# Binder variants against alpha-ribazole phosphatase

The target is alpha-ribazole phosphatase from Selenomonadaceae.

Target sequence: MVKVVFVRHGQTEWNVSGRYQGQSDVALSAAGLAQAEKLAAEFPVAKLDAIYASDLVRARVTAETVAQRFGLPVQLEPAFRELSFGDWEGLTYEEIVAAWPDAMRNFLAHPDILEVPNGESFPAVQQRALERLHELLAKHEGQTIMIAAHGAVLRTMLAAALHMPLQYLWSIRQFNTAVNIVRYDADGNPTVELLNSTAHLGELR

Starting binder: SEERRKAFEKQNAELMAEFDAILKDFRAKHGYNAVKLGETKEYKAWMKKFEAWSKKYVAFLKEMERLDQ

Folding the sequences together gives this model.
Amino acid sequence: MVKVVFVRHGQTEWNVSGRYQGQSDVALSAAGLAQAEKLAAEFPVAKLDAIYASDLVRARVTAETVAQRFGLPVQLEPAFRELSFGDWEGLTYEEIVAAWPDAMRNFLAHPDILEVPNGESFPAVQQRALERLHELLAKHEGQTIMIAAHGAVLRTMLAAALHMPLQYLWSIRQFNTAVNIVRYDADGNPTVELLNSTAHLGELR
Amino acid sequence: SEERRKAFEKQNAELMAEFDAILKDFRAKHGYNAVKLGETKEYKAWMKKFEAWSKKYVAFLKEMERLDQ
């Protein structure tokens, strides 16, 4: 059995301005740093055996803030990077809709078949994230680990844990610093124990 | 172009390294207090640099999108 605590990074400046981030490296805002501090203070498990994070700065710094409380190093994992949004990176919803209205419609209604110009598909992100996750599950039998990552990539792994088709992944909300807990048995079968919790922030975001 | 994209990525990496240095120095001196960090001269100056870079990077991405059409 492996318990995995999945965490979305704290708020960034592009979250505030409504800009798509993808693999563009954007730092946490001061509010996002405060969210990470509250997460560390109210972390939902008493013990962690390992901490992993996407190597993008927003996820890494979120994980490093938690790691200080547990005295653990953060192990960087490009496999947990956000979906590359390609040509959409840096743009707002309104700018994207103006240029690619059909692709934006698919993003919202059919993410499973979306083609983002010069970006990644959701199935490709799910594949790379699940491949690395399964390697970590094999490495950490009997342990509890944390993975800090991003809104889209987390949803692809959570959808798999819920046996949910990728078409419906937007039914899974992921607030900044949201916590999810999935328990994997010895055969890798998942049980979702917590989804999209912001209890450490004191109110729903 | 690819060269211009790599130049923006290099500038971004330098900005993130500066952010890391500011954050680590602040936490060593003052602990974990993001509100106080946000009020410091060092963080505010860094934020202005990041905002300037972000505006230029967004303009570059929009230029690249037009050239691909």

Every structure and effect on binding here is a computed prediction, presumably a reasonable guess but not a measurement.

## Helix 3 and the target's Gly86–Trp100 stretch

In the starting binder, the first reference, Glu65 rests against target Trp100. What does Glu65Ala do?

Prediction: The variant ranks better and becomes the reference. Ala65 keeps the contact, and a small nonpolar group probably suits the aromatic ring better than a carboxylate does. Elsewhere, binder Asp20 now lies near the like-charged target Glu64.

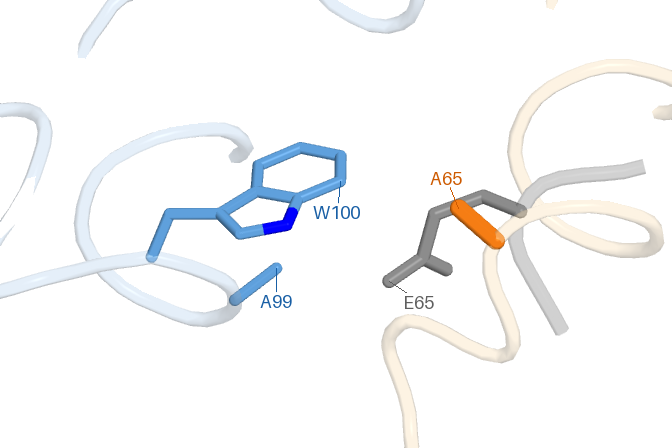
Glu65Ala beside target Ala99 and Trp100, with the old side chain gray, the new one orange and target residues blue. Throughout, dashed lines are the polar contacts of just the one model drawn; the text goes by what most predictions agree on, which may be fewer bonds.

Binder Lys62 touches target Leu91 and forms a salt bridge with target Glu95. How does Lys62Arg compare?

Prediction: It ranks about the same, so Lys62 stays. Arginine keeps the salt bridge but loses the packing against both residues, suggesting that charge matters more than exact fit.

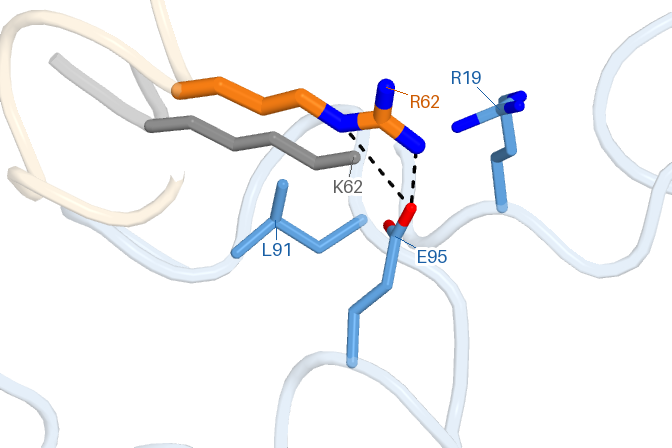
Lys62Arg with target Arg19, Leu91 and Glu95.

What if Lys62Glu reverses the charge that pairs with target Glu95?

Prediction: This variant is expected to be a much weaker binder. Glu62 still touches target Glu95, so repulsion likely replaces attraction. Binder Val58 also loses contact with target Gly90.

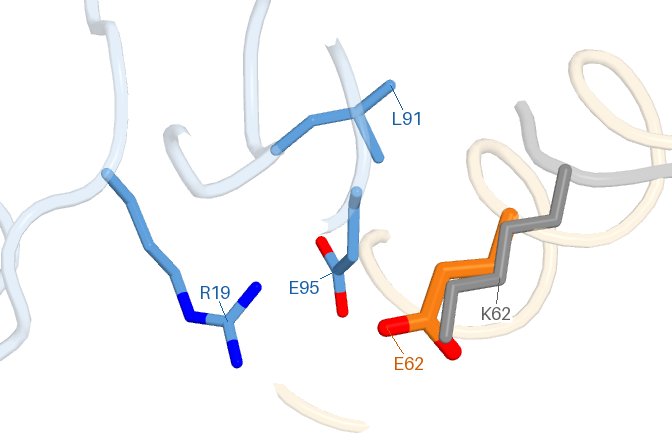
Lys62Glu with target Arg19, Leu91 and Glu95.

Binder Leu61 lies against target Glu89. What follows from Leu61Glu?

Prediction: The variant ranks far worse and cannot be placed reliably on the target. A carboxylate is plausibly repelled by this target loop, which carries Asp87 and Glu89.

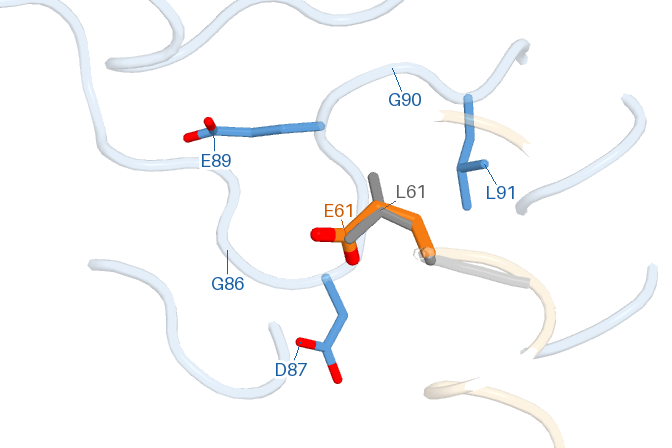
Leu61Glu laid onto the reference pose, with target Gly86, Asp87, Glu89, Gly90 and Leu91.

## Around target Ala30, Leu33 and Glu37

Leu37, in binder helix 2, only grazes target Leu33. How does Leu37Arg fare?

Prediction: The replacement is predicted to diminish binding sharply, leaving the binding orientation uncertain. Arginine may lose hydration beside the target leucine without gaining a partner for its charge.

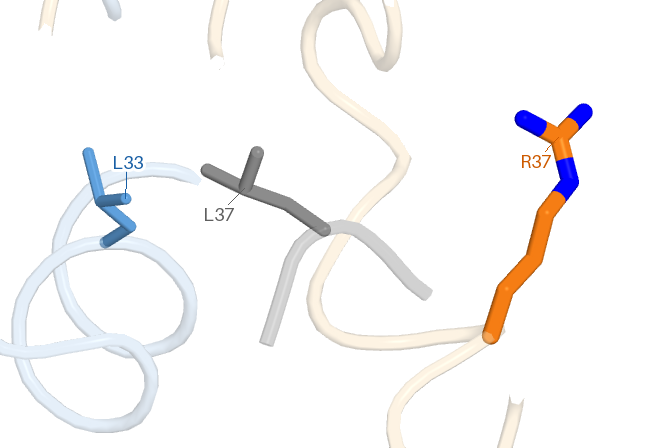
Leu37Arg overlaid on the reference pose, beside target Leu33.

Tyr32, in a binder loop, lies across target Glu37, Thr65 and Gln68. What is the effect of Tyr32Arg?

Prediction: It ranks worse. Arg32 touches only target Glu37, without a salt bridge, and other contacts shift, with binder Leu23 leaving target Leu33. The broad ring seems to cover this surface better than a flexible chain.

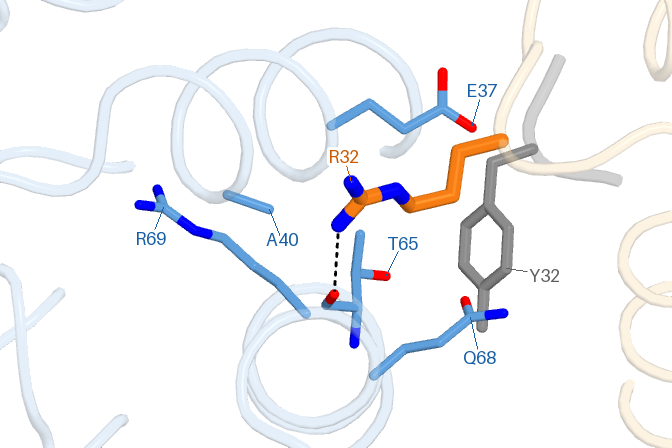
Tyr32Arg among target Glu37, Ala40, Thr65, Gln68 and Arg69.

Tyr43, in binder helix 3, hydrogen-bonds to the backbone of target Ala30. Where does Tyr43Lys rank?

Prediction: It ranks far worse, with no dependable model of the complex. Lysine can donate hydrogen bonds too, but it may be a poor substitute for the ring's rigid bulk.

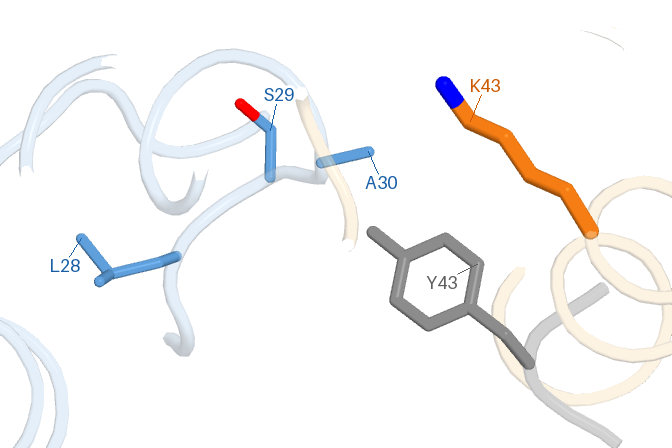
Tyr43Lys laid onto the reference pose, near target Leu28, Ser29 and Ala30.

Binder Ala34, in helix 2, nestles against the target's Leu33 and Ala34, and its backbone hydrogen-bonds to target Glu37. What happens with Ala34Ile?

Prediction: A much weaker binder is expected. Ile34 touches target Leu33 and Glu37, but the hydrogen bond disappears, and binder Met16 and Phe19 lose contact with target Ala27. The branched side chain probably forces the binder to shift.

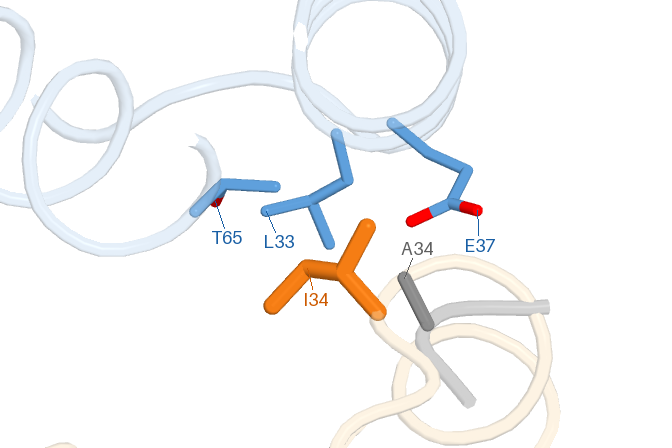
Ala34Ile with target Leu33, Glu37 and Thr65, the reference binder laid onto the variant's pose.

## Helix 1 and target Ala27

Binder Met16 contacts target Asp25, Val26, Ala27 and Val57. How does Met16Arg affect the design?

Prediction: It is predicted to diminish binding. Arg16 forms a salt bridge with target Asp25 and still touches target Val57, but loses the other packing and approaches target Arg60. Binder Asn33 also loses its backbone hydrogen bond to target Glu37. These costs apparently outweigh the new charge pair.

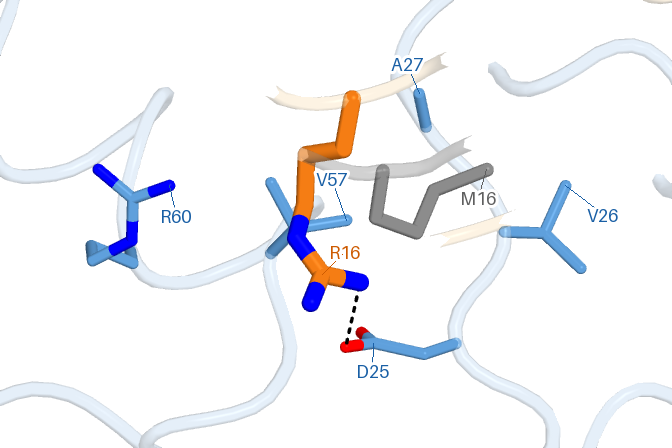
Met16Arg among target Asp25, Val26, Ala27, Val57 and Arg60.

One turn along, binder Phe19 sits on target Ala27. What does Phe19Ile do?

Prediction: The variant ranks far worse, and its placement is unreliable. Isoleucine is also hydrophobic, so the ring's reach and flat shape are probably what count.

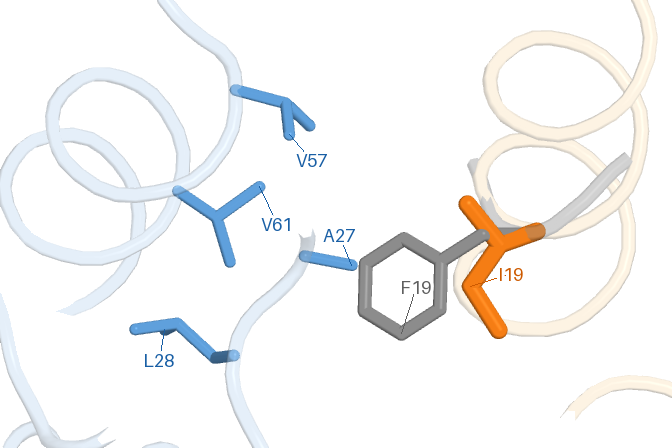
Phe19Ile overlaid on the reference pose, with target Ala27, Leu28, Val57 and Val61.

## The flanks at target Gly90 and Leu33

Val58, in binder helix 3, touches target Arg19 and Gly90. How does Val58Asp compare?

Prediction: Binding is predicted to diminish greatly, and no trustworthy bound arrangement emerges. Despite the nearby arginine, burying a carboxylate may be costly, and aspartate is also a poor helix former.

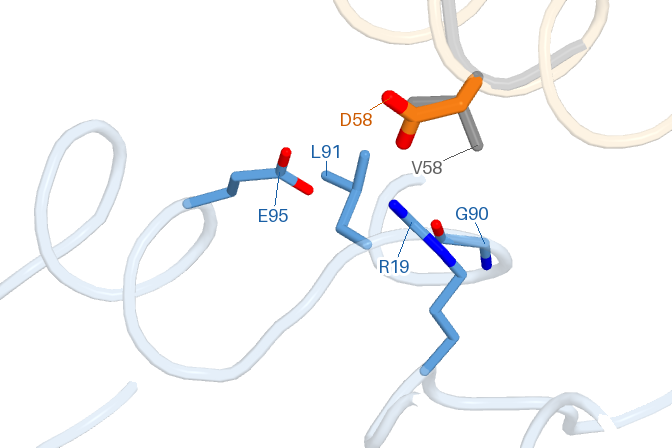
Val58Asp laid onto the reference pose, with target Arg19, Gly90, Leu91 and Glu95.

On the other flank, binder Leu37 still just brushes target Leu33. What comes of Leu37Phe?

Prediction: This replacement is predicted to boost binding and joins Glu65Ala in the reference. Phe37 makes fuller contact with target Leu33, and binder Asp20 no longer sits close to target Glu64. Given the arginine result, added size seems useful here when it is nonpolar.

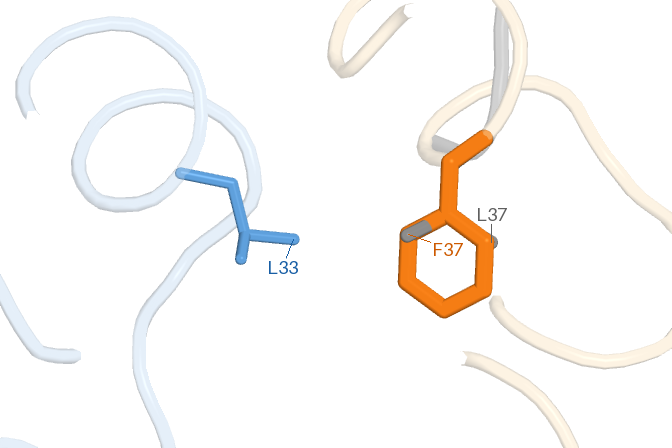
Leu37Phe beside target Leu33.

In this reference, binder Leu61 leans on target Gly90 and Leu91. How does Leu61Lys fare?

Prediction: The variant is expected to be a stronger binder and becomes the reference. Lys61 hydrogen-bonds to the backbone of target Gly86 and lies along target Asp87 and Glu89, although binder Lys62 now nears the like-charged target Arg19. The hydrogen bond, a positive charge by an acidic loop, or both could explain the gain.

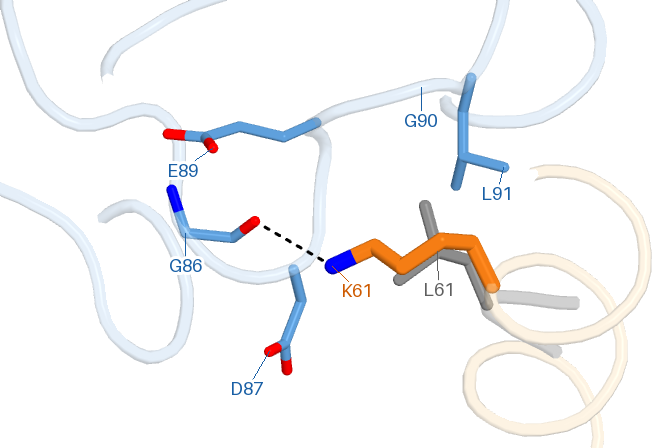
Leu61Lys with target Gly86, Asp87, Glu89, Gly90 and Leu91.

## Polar sites at target Glu13, Gly86 and Asp25

Met47, in binder helix 3, rests against target Glu13. What is the effect of Met47Glu?

Prediction: The ranking is essentially unchanged, and Met47 stays. Glu47 puts a like charge near target Glu13, so the contacts do not explain this tolerance.

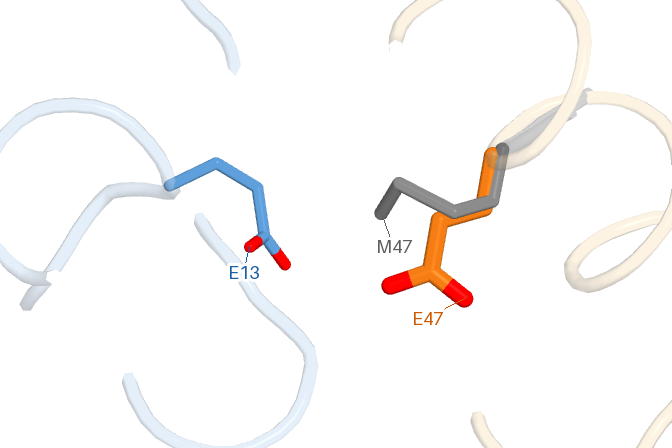
Met47Glu beside target Glu13.

Binder Lys61 hydrogen-bonds to target Gly86 and touches target Asp87 and Glu89. What happens with Lys61Gln?

Prediction: It ranks about level with the reference, which keeps Lys61. Gln61 hydrogen-bonds to the backbones of target Gly86 and Glu89 and touches target Leu91. Since a neutral donor does as well, hydrogen bonding probably matters more here than positive charge.

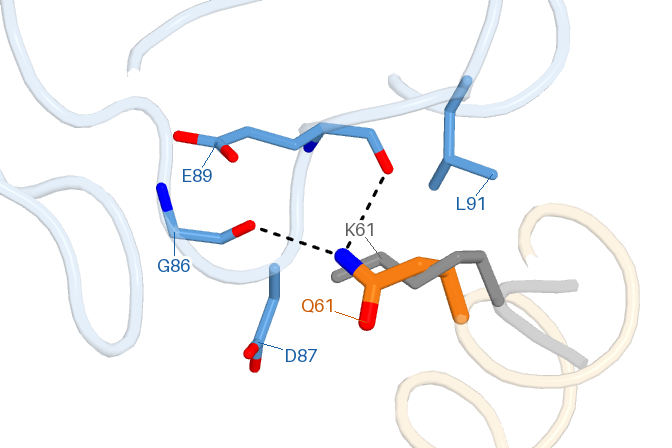
Lys61Gln with target Gly86, Asp87, Glu89 and Leu91.

Asn12, in binder helix 1, hydrogen-bonds to the backbone of target Asp25. Where does Asn12Phe rank?

Prediction: It ranks far worse. Phe12 lies against target Asp25 and Val26, but its ring cannot make that bond and may leave a polar backbone group covered and unpaired. A new hydrogen bond from binder Gln69 to the backbone of target Ala99 does not appear to compensate.

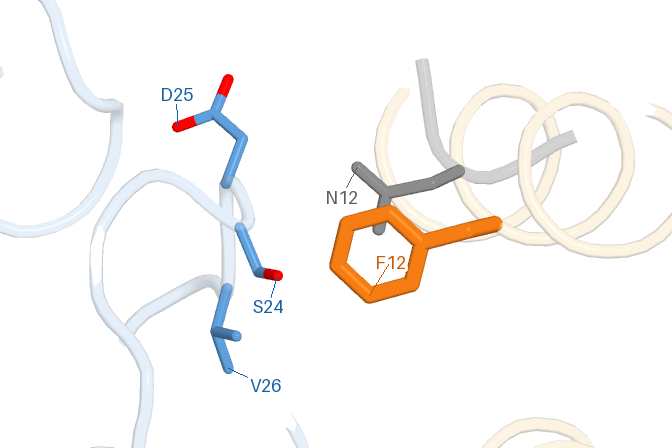
Asn12Phe with target Ser24, Asp25 and Val26.

Binder Tyr43 now makes only glancing contact with target Glu13, Ser29 and Ala30. What does Tyr43Gln do?

Prediction: A far weaker binder is expected, and its position on the target is uncertain. Such light contacts do not explain the loss. Since lysine also fares badly here, the ring may support the binder's own fold.

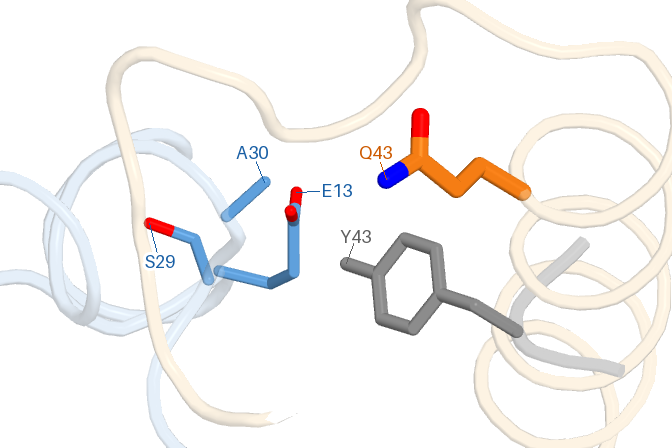
Tyr43Gln overlaid on the reference pose, with target Glu13, Ser29 and Ala30.

## The whole interface

The best design is Glu65Ala + Leu37Phe + Leu61Lys. It ranks far better than the start, and its interface is predicted with confidence.

Final binder: SEERRKAFEKQNAELMAEFDAILKDFRAKHGYNAVKFGETKEYKAWMKKFEAWSKKYVAFKKEMARLDQ

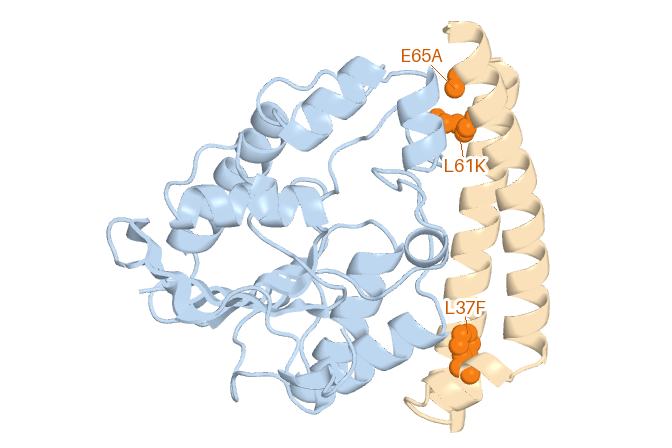
The final complex, with the target pale blue, the binder pale orange and the side chains of Glu65Ala + Leu37Phe + Leu61Lys as orange spheres.

The predictions favor a closely fitted nonpolar surface over target Ala27, Leu33 and Val57. On the binder, that means methionine at 16, aromatic rings at 19 and 37, and a small residue at 34, supported by tyrosines at 32 and 43.

Around this surface, they favor specific partners: binder Asn12 for the backbone of target Asp25, a hydrogen-bond donor such as lysine or glutamine at 61 for target Gly86, and lysine or arginine at 62 for target Glu95. Beside target Trp100, alanine is preferred to glutamate at binder position 65, while position 47 accepts methionine or glutamate.

In the binder, the predictions argue against acidic residues at 58, 61 and 62, arginine at 16, 32 and 37, bulky hydrophobic groups at 12 and 34, and removing the rings at 19 and 43.